Substitutions in a minibinder against ketosteroid isomerase

The starting design was an 83-residue minibinder, modelled with its first strand running alongside a strand of the target, a bacterial ketosteroid isomerase. All structures and binding effects described here were computed predictions, not measurements.

Target sequence: MLDKLAFLRRVYERFNARDIDGVLASVHADVQWANGQDGGYVHGHDGLRRYWTKQWAMIDPHVEPMDFSVTSGGEIVVAIRQTVRDPSGKLLVDKKVGHVFQLEDGLIKRFDIRTTL

Starting binder sequence: SDDDFPIKFIFRDNGDIDQIIIRTKGKIYTLYLDREKGTITHYKIGDKLKKLSKKDKEYKEIREILKKYLDDEELKFLFKGVQ

Predicted structure:
């Protein structure tokens, strides 16, 4: 379990550093990744690369994990402080959200967003 | 709002685990980890803060719950300093 938590913390570090190849290396080729901007899901490595490339052209998100919970079903739920700035550095969003991970073979197979507190 | 998660890990700013929170049978245990060694030293239940000891009946309950989520090596590490 603790190795899975450390793995997810490294994924957040790589995302914040814009290391897209490092993030995709942590993700299943068949991943289902919740689309936080438009709803629905982004699928696979190519879909995620396009999604994040487009996102980072418009906004500067930063995600800080605060705590990690494990459900009885074995999902990992991460409480996140999300800040989003525009290209000029203006703060647009500062909120808490939940991220829900399902891992398979040590890789992210599914990602969901829990926006209600 | 209130979470039903059986186990939660709270991290320090430096990325080390600070606390483990366990929910069982209507009880909440807070386990405190030593900042330098990363081993469990104390637990809280209700208003009572106690040094964790193998002589306590709470020790067996805490260990049984952690065993559901942690492997034998992780358990051995976390309990390394418990007498």
């Amino acid at each position: 379990m603790l190795d899975k938590l450390a793995f997810l913390r490294r994924v957040y570090e790589r995302f914040n550093a814009r290391d897209i190849d490092g993030v995709l290396a942590s993700v299943h080729a068949d991943v289902q990744w919740a689309n936080g901007q438009d709803g629905g899901y982004v699928h696979g490595h190519d879909g995620l690369r396009r999604y994040w490339t487009k996102q980072w052209a418009m906004i500067d998100p930063h995600v800080e994990p605060m705590d990690f919970s494990v459900t009885s079903g074995g999902e990992i739920v991460v409480a996140i402080r999300q800040t989003v700035r525009d290209p000029s550095g203006k703060l647009l969003v500062d909120k808490k959200v939940g991220h829900v991970f399902q891992l398979e073979d040590g890789l992210i197979k599914r990602f969901d967003i829990r926006t209600t507190l | 709002s209130d979470d039903d998660f059986p186990i939660k890990f709270i991290f320090r700013d430096n990325g080390d685990i600070d606390q483990i929170i366990i929910r069982t049978k209507g009880k909440i245990y807070t386990l405190y980890l030593d900042r330098e060694k990363g081993t469990i030293t104390h637990y809280k239940i209700g208003d009572k803060l106690k040094k964790l000891s193998k002589k306590d009946k709470e020790y067996k309950e805490i260990r049984e719950i952690l065993k559901k989520y942690l492997d034998d090596e992780e358990l051995k590490f976390l309990f390394k300093g418990v007498q």

Binder I7 and F9 made backbone hydrogen bonds to target V70 and F68, respectively. The side chain of binder F9 lay against target M1, L2 and L5, binder F11 against target L5, R9 and F68, and binder K8 against target D67. In the loop before the strand, binder F5 covered target S69, T71 and V77, while binder P6 rested on target T71. Further along the binder, Y69 met target V70, L70 met target M1 and L2, and E74 hydrogen bonded to the target's N-terminal backbone.

Each variant was built on and compared with the reference, the best design up to that point, which was initially the starting design. Substitutions always refer to the binder.

I10H/F11K/L70E likely made the binder much looser than the reference. No reliable placement on the target emerged. Binder F11 and L70 had both covered largely nonpolar surface, which suits charged side chains poorly, and the lysine could also have repelled target R9. Strand residue I10 had only grazed target D67.

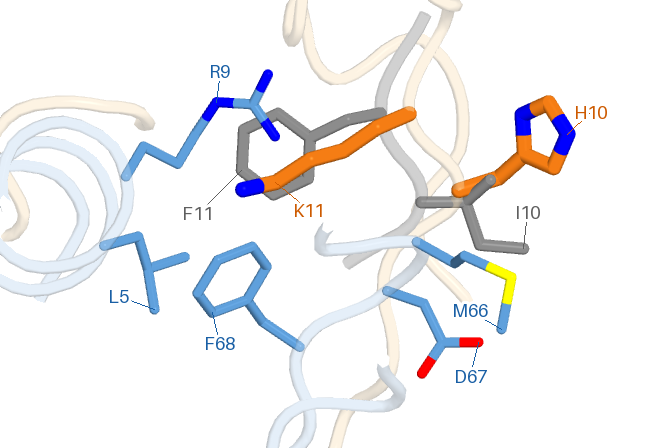
F11K and I10H laid onto the reference pose near target L5, R9, D67 and F68, with old side chains gray, new ones orange and target residues blue. Throughout, dashed lines are the polar contacts of just the one model drawn; the text goes by what most predictions agree on, which may be fewer bonds.

With K8R/F9R/G15V, the predicted hold on the target was far looser. The model could not position this variant with confidence. K8R kept the positive charge near target D67, and loop residue G15 had been peripheral. The likeliest culprit was F9R, which put a charge where a ring had lain against target M1, L2 and L5.

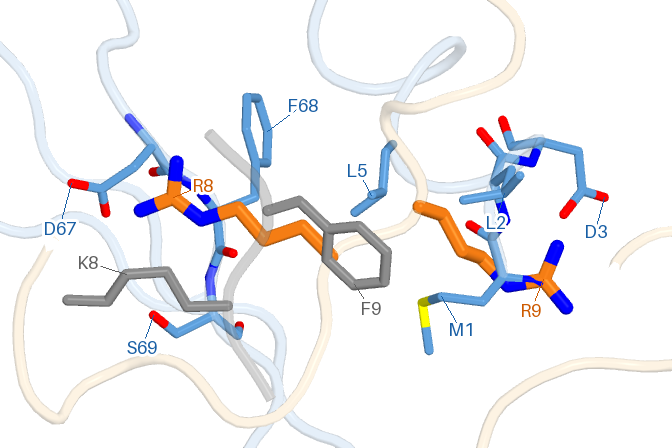
F9R and K8R laid onto the reference pose near target M1, L2, L5 and D67.

For F11V/E74A, the prediction was weakened binding. Binder V11 kept target F68 and gained side-chain contact and a backbone hydrogen bond with target M66, but no longer reached target L5 or R9. In the binder's second helix, alanine could not replace the hydrogen bonds from E74 to target M1 and L2. Either loss could have outweighed the gains.

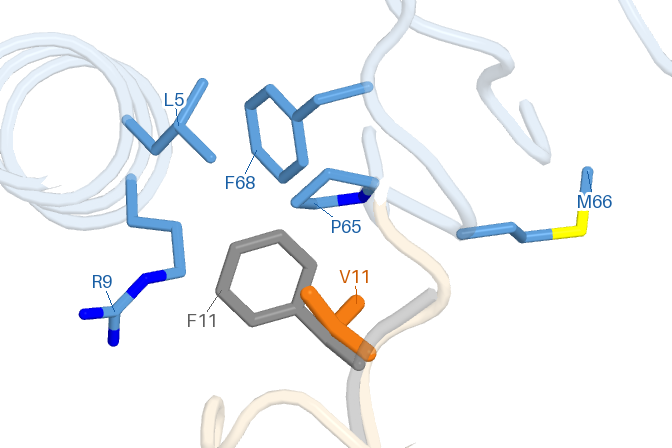
F11V with target L5, R9, M66 and F68.

Binding after F5V/E74H was predicted to be weaker. The smaller valine retained target S69 but lost T71 and V77, suggesting that this loop position needed more reach. Binder H74 still touched target L2 but lacked the glutamate's hydrogen bonds. A new backbone hydrogen bond from binder D4 to target S72 apparently did not compensate.

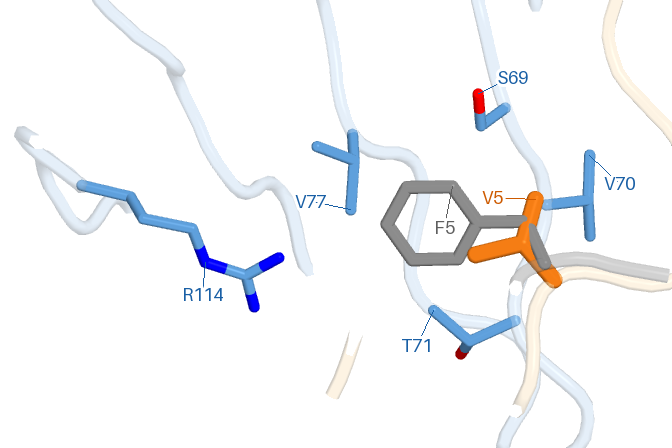
F5V with target S69, T71 and V77.

F5M/K8H/L70I appeared unfavorable to binding in the model. Binder M5 reached target S69 and V77 but missed T71, and binder H8 lay against target S69 instead of D67. Binder I70 made no lasting contact, and F9 also lost target M1. Even swapping leucine for its isomer thus accompanied a loss of coverage at the target's N-terminus.

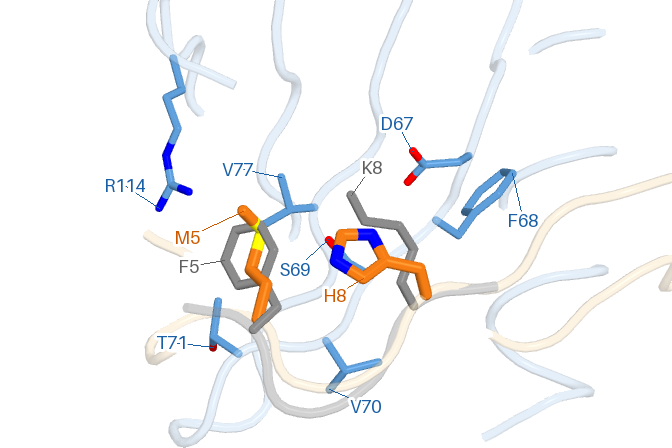
F5M and K8H with target D67, S69, T71 and V77.

K8L/F9W likely made for a much looser binder. Its position on the target was uncertain. Leucine removed the positive charge beside target D67, while tryptophan may have been too bulky for the space binder F9 had occupied against target L2 and L5.

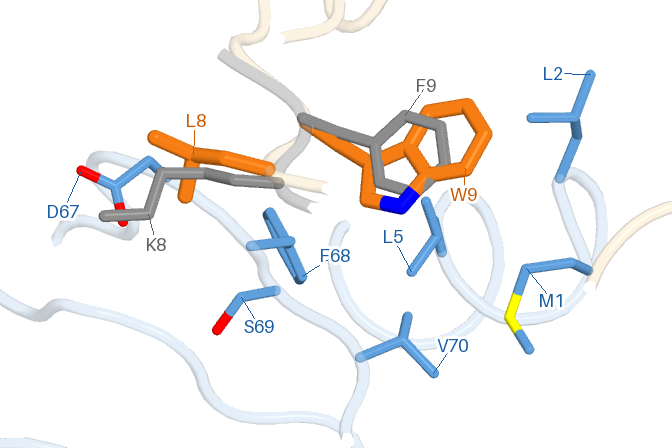
F9W and K8L with target L2, L5, D67 and F68.

The computed effect of F9W/I10Y/E74D was a far looser hold. Again, no dependable bound arrangement was found. This time binder K8 was intact, which added to the suspicion against tryptophan. However, a bulky tyrosine had also entered the strand, and the shorter aspartate may not have reached the backbone of target M1 and L2.

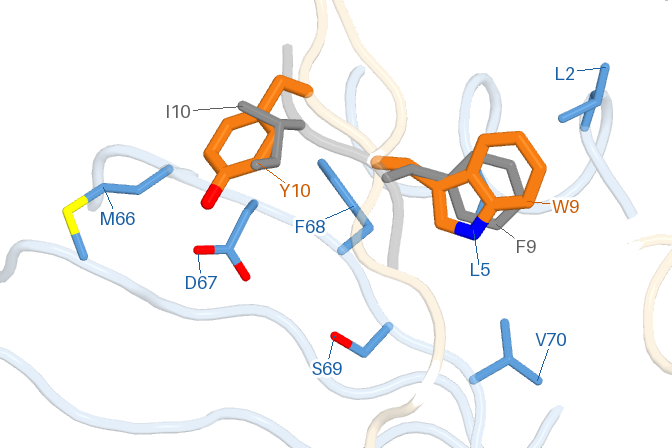
F9W and I10Y with target L2, L5, D67 and F68.

K8D/F11Q/G15E gave a prediction of weakened binding. Binder D8 traded contact with target D67 for a hydrogen bond to target S69. Binder Q11 hydrogen bonded to target R9 and the backbone of P65 and M66, but lost target L5, while binder E15 only brushed target R9. Polar groups already bond well with water, so the new bonds may have been a poor exchange for a buried ring.

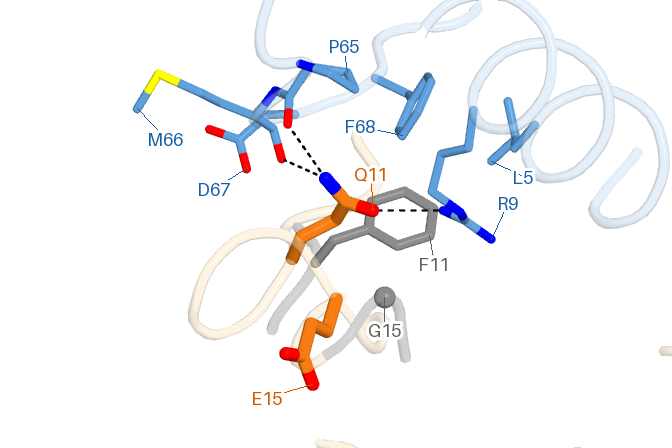
F11Q and G15E with target L5, R9, P65, M66 and F68.

Modelled binding after S1V/K8D/F9L was much weaker. The variant could not be placed reliably. Binder S1 had only skimmed target L117, and K8D had been compatible with a defined complex in the previous variant. That pointed tentatively to F9L, a hydrophobic replacement without the broad, flat face that had covered target M1, L2 and L5.

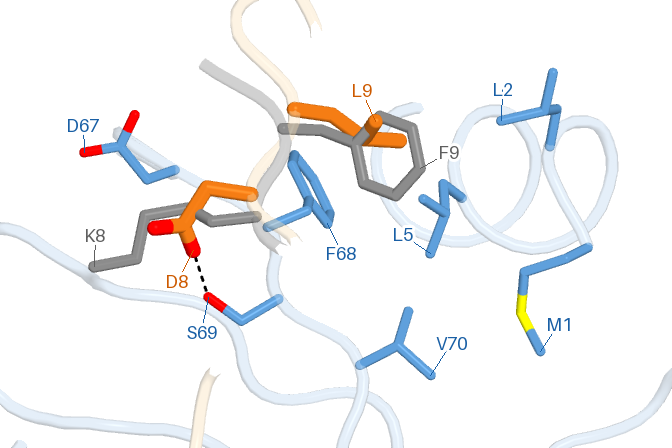
F9L and K8D with target M1, L2, L5 and D67.

K8E/F9Y/Y69F seemed highly unfavorable to predicted binding. No trustworthy complex was obtained. Glutamate put a negative charge near target D67, and tyrosine added a hydroxyl at the nonpolar patch around target L2 and L5. Y69F removed a hydroxyl from the binder ring beside target V70, but its effect could not be separated from theirs.

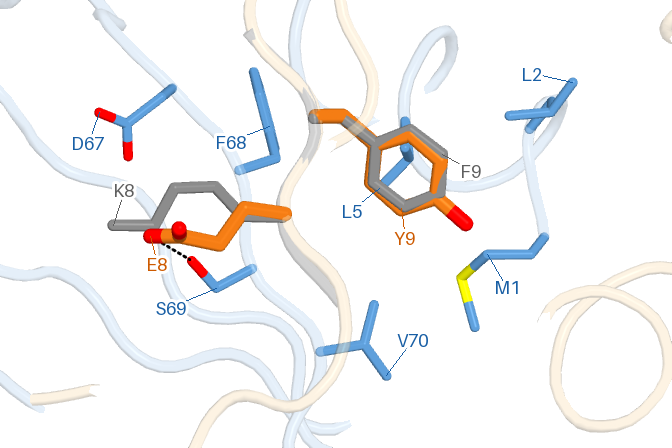
F9Y and K8E with target L2, L5, D67 and V70.

F9A/Y69E likely left the binder far looser than the reference. The model found no convincing fit. Both substitutions removed aromatic rings from hydrophobic contacts: alanine would have left a gap by target M1, L2 and L5, and glutamate would have brought a charge up to target V70.

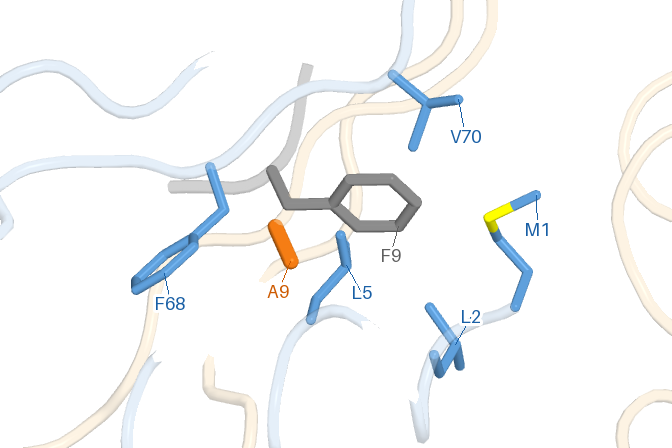
F9A with target M1, L2, L5 and F68.

With F11M/R12A/E74R, the expected hold on the target was looser. Binder M11 kept target F68 and gained a backbone hydrogen bond to target M66, but lost target L5 and R9. R12A removed only a marginal loop contact with target R9. Binder R74 replaced the like-charge pairing with target D3 by a salt bridge, yet gave up the hydrogen bonds to the target's N-terminal backbone. Better charge matching was not enough in this combination.

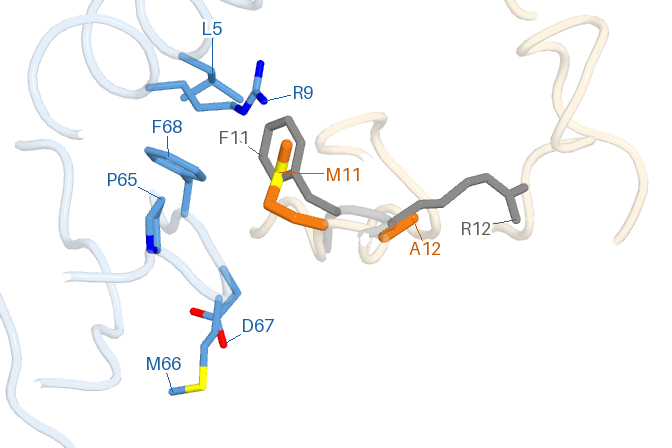
F11M and R12A with target L5, R9, M66 and F68.

The call for P6A/F9Y/I10V was weakened binding in the model. Binder Y9 kept its backbone hydrogen bond to target F68 but lost target L5, and binder V10 stayed peripheral. Binder A6 gained a backbone hydrogen bond to target V70, and F11 gained contact with target P65 and M66. However, binder F5 left target S69, T71 and V77 entirely, perhaps because the rigid proline had been holding that loop in place.

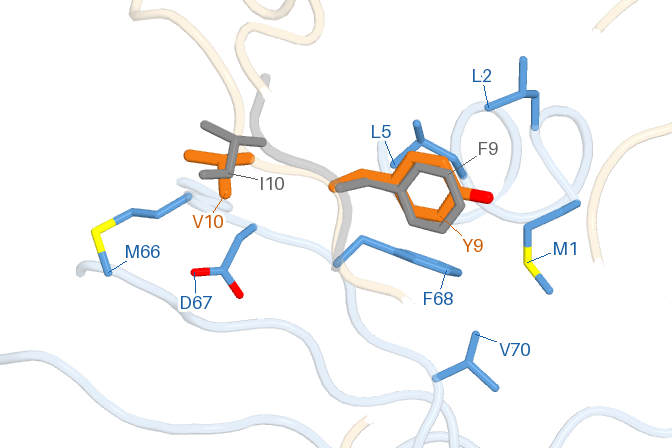
F9Y and I10V with target L2, L5, M66 and F68.

Binding after I10D/Y69D/E74D was computed to be far weaker. The binder's placement was unresolved. Aspartate at position 10 could have repelled target D67, and at position 69 it offered a charge to hydrophobic target V70. At position 74 it shortened the side chain that had bonded to the target's N-terminus.

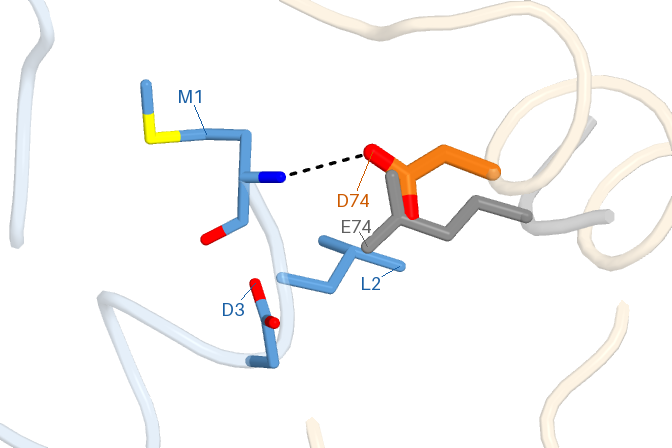
E74D with target M1, L2 and D3.

F9Y/Y69W appeared strongly unfavorable to binding in the prediction. The contacts did not explain this: binder Y9 retained those of the phenylalanine and added side-chain contact with target F68, while binder W69 still met target V70. A buried hydroxyl or a crowded larger ring was a possible cause.

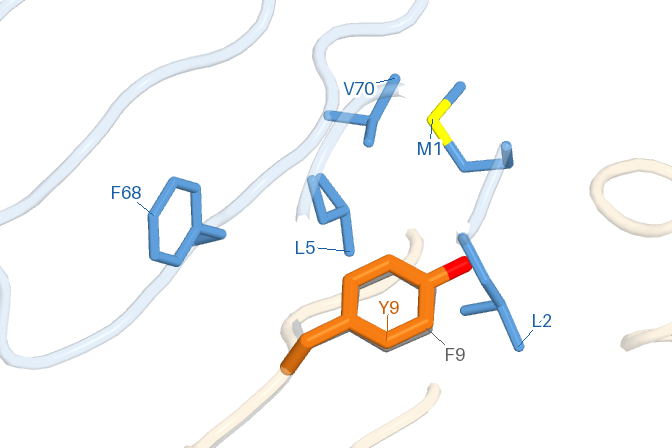
F9Y with target M1, L2, L5 and F68.

F5Y/Y69F likely made the binder tighter than the reference. Binder Y5 preserved the ring's contacts with target S69, T71 and V77 and added a hydrogen bond to target R114. Binder F69 remained against target V70, a nonpolar partner suited to a plain ring. The added bond was a plausible source of the gain, although neither substitution was tested alone. This variant became the reference, and both substitutions were carried forward.

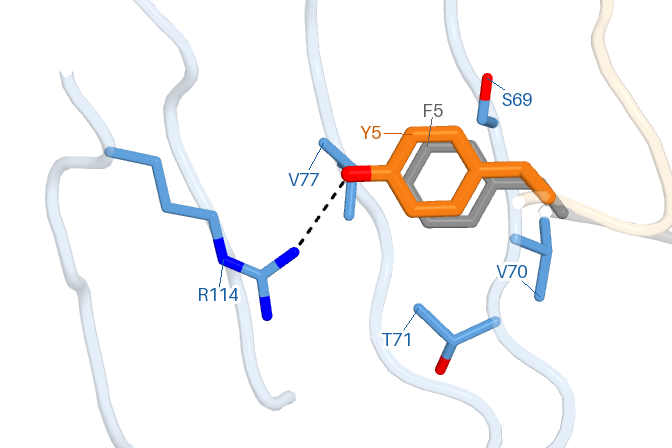
F5Y with target S69, T71, V77 and R114.

Adding S1I/F9I gave a much looser predicted hold than that of the new reference. Binder I1 lost the faint contact with target L117. Binder I9 kept target L5 and the backbone hydrogen bond to target F68 but lost target L2, and binder E74 sat close to the like charge of target D3. As with leucine, hydrophobicity alone seemed insufficient at position 9.

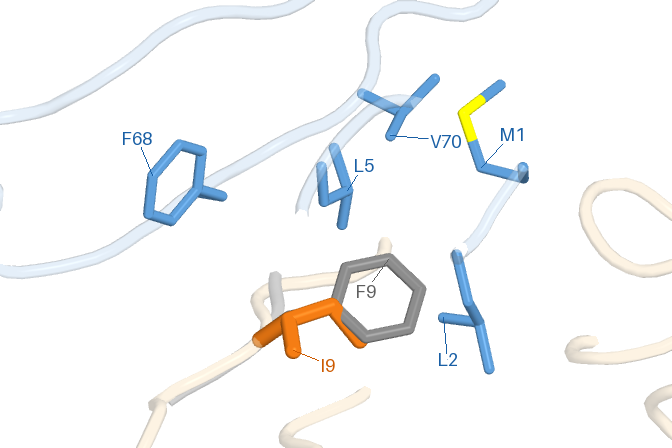
F9I with target L2, L5 and F68.

For D2F/D13N/D18A, the prediction was improved binding. In the binder's N-terminal loop, D2 had hardly reached target L117, whereas F2 settled against both target A79 and L117. Binder N13 remained marginal to target R9, and position 18, in the second strand, stayed clear of the target. The new hydrophobic contact was the most visible explanation, though removing the negative charges may also have mattered. All three substitutions passed into the reference.

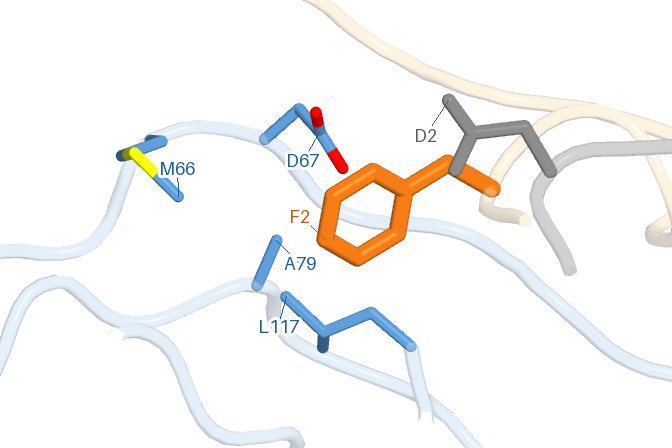
D2F with target A79 and L117.

Binding after Q19K/L75I was predicted to be about the same. Neither position, in the binder's second strand and second helix respectively, made sustained contact with the target before or after. Binder P6 lost a contact with target V70 at no apparent cost. The reference was retained without these substitutions.

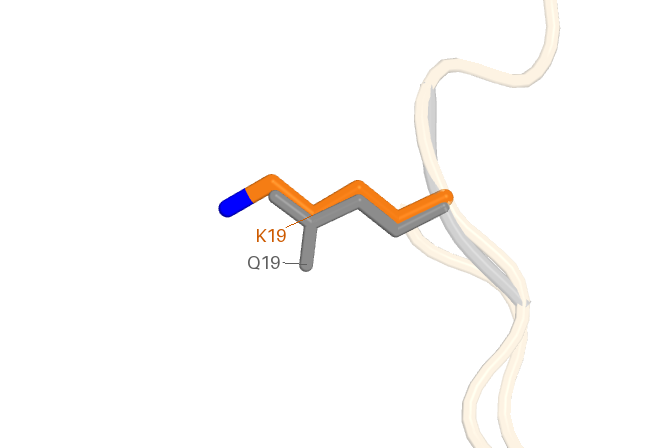
Q19K, with no target residue near enough to be drawn.

The best design overall was therefore D2F/F5Y/D13N/D18A/Y69F. It was predicted to bind far better than the starting design, with a confidently modelled interface.

Final binder sequence: SFDDYPIKFIFRNNGDIAQIIIRTKGKIYTLYLDREKGTITHYKIGDKLKKLSKKDKEYKEIREILKKFLDDEELKFLFKGVQ

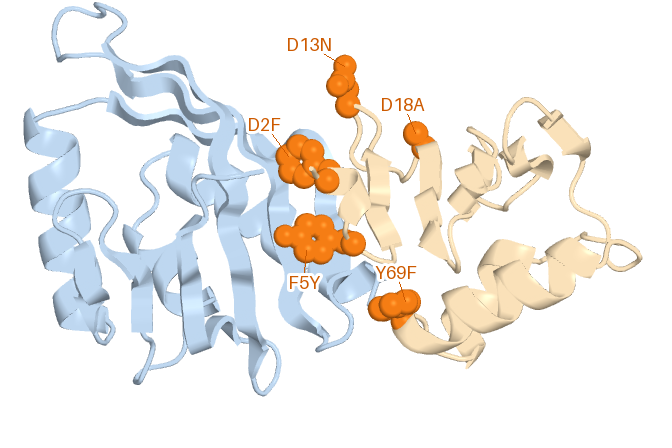
The final complex, with the target pale blue, the binder pale orange and side chains that differ from the start shown as orange spheres.

Against this target, the predictions favored a binder strand paired through I7 and F9 with target V70 and F68, and supported by hydrophobic side chains. Phenylalanine was preferred at binder position 9, against target L2 and L5, and at position 11, against target L5, R9 and F68. Every variant that replaced either fared worse, although each also carried other substitutions. The target's N-terminus was best served by binder L70 and by E74 bonding to its backbone, with binder I17 also touching target L2. The predictions further favored keeping binder P6 against target T71 and K8 beside target D67, with phenylalanine at position 69 against target V70.

The predicted gains came with aromatic residues in the binder's N-terminal loop: a tyrosine at position 5 that covered target S69, T71 and V77 while bonding to R114, and a phenylalanine at position 2 against target A79 and L117. The predictions argued against charges on the hydrophobic patches, smaller side chains at binder positions 5, 9 and 11, larger rings at position 9, and new polar bonds made at the expense of existing hydrophobic contact.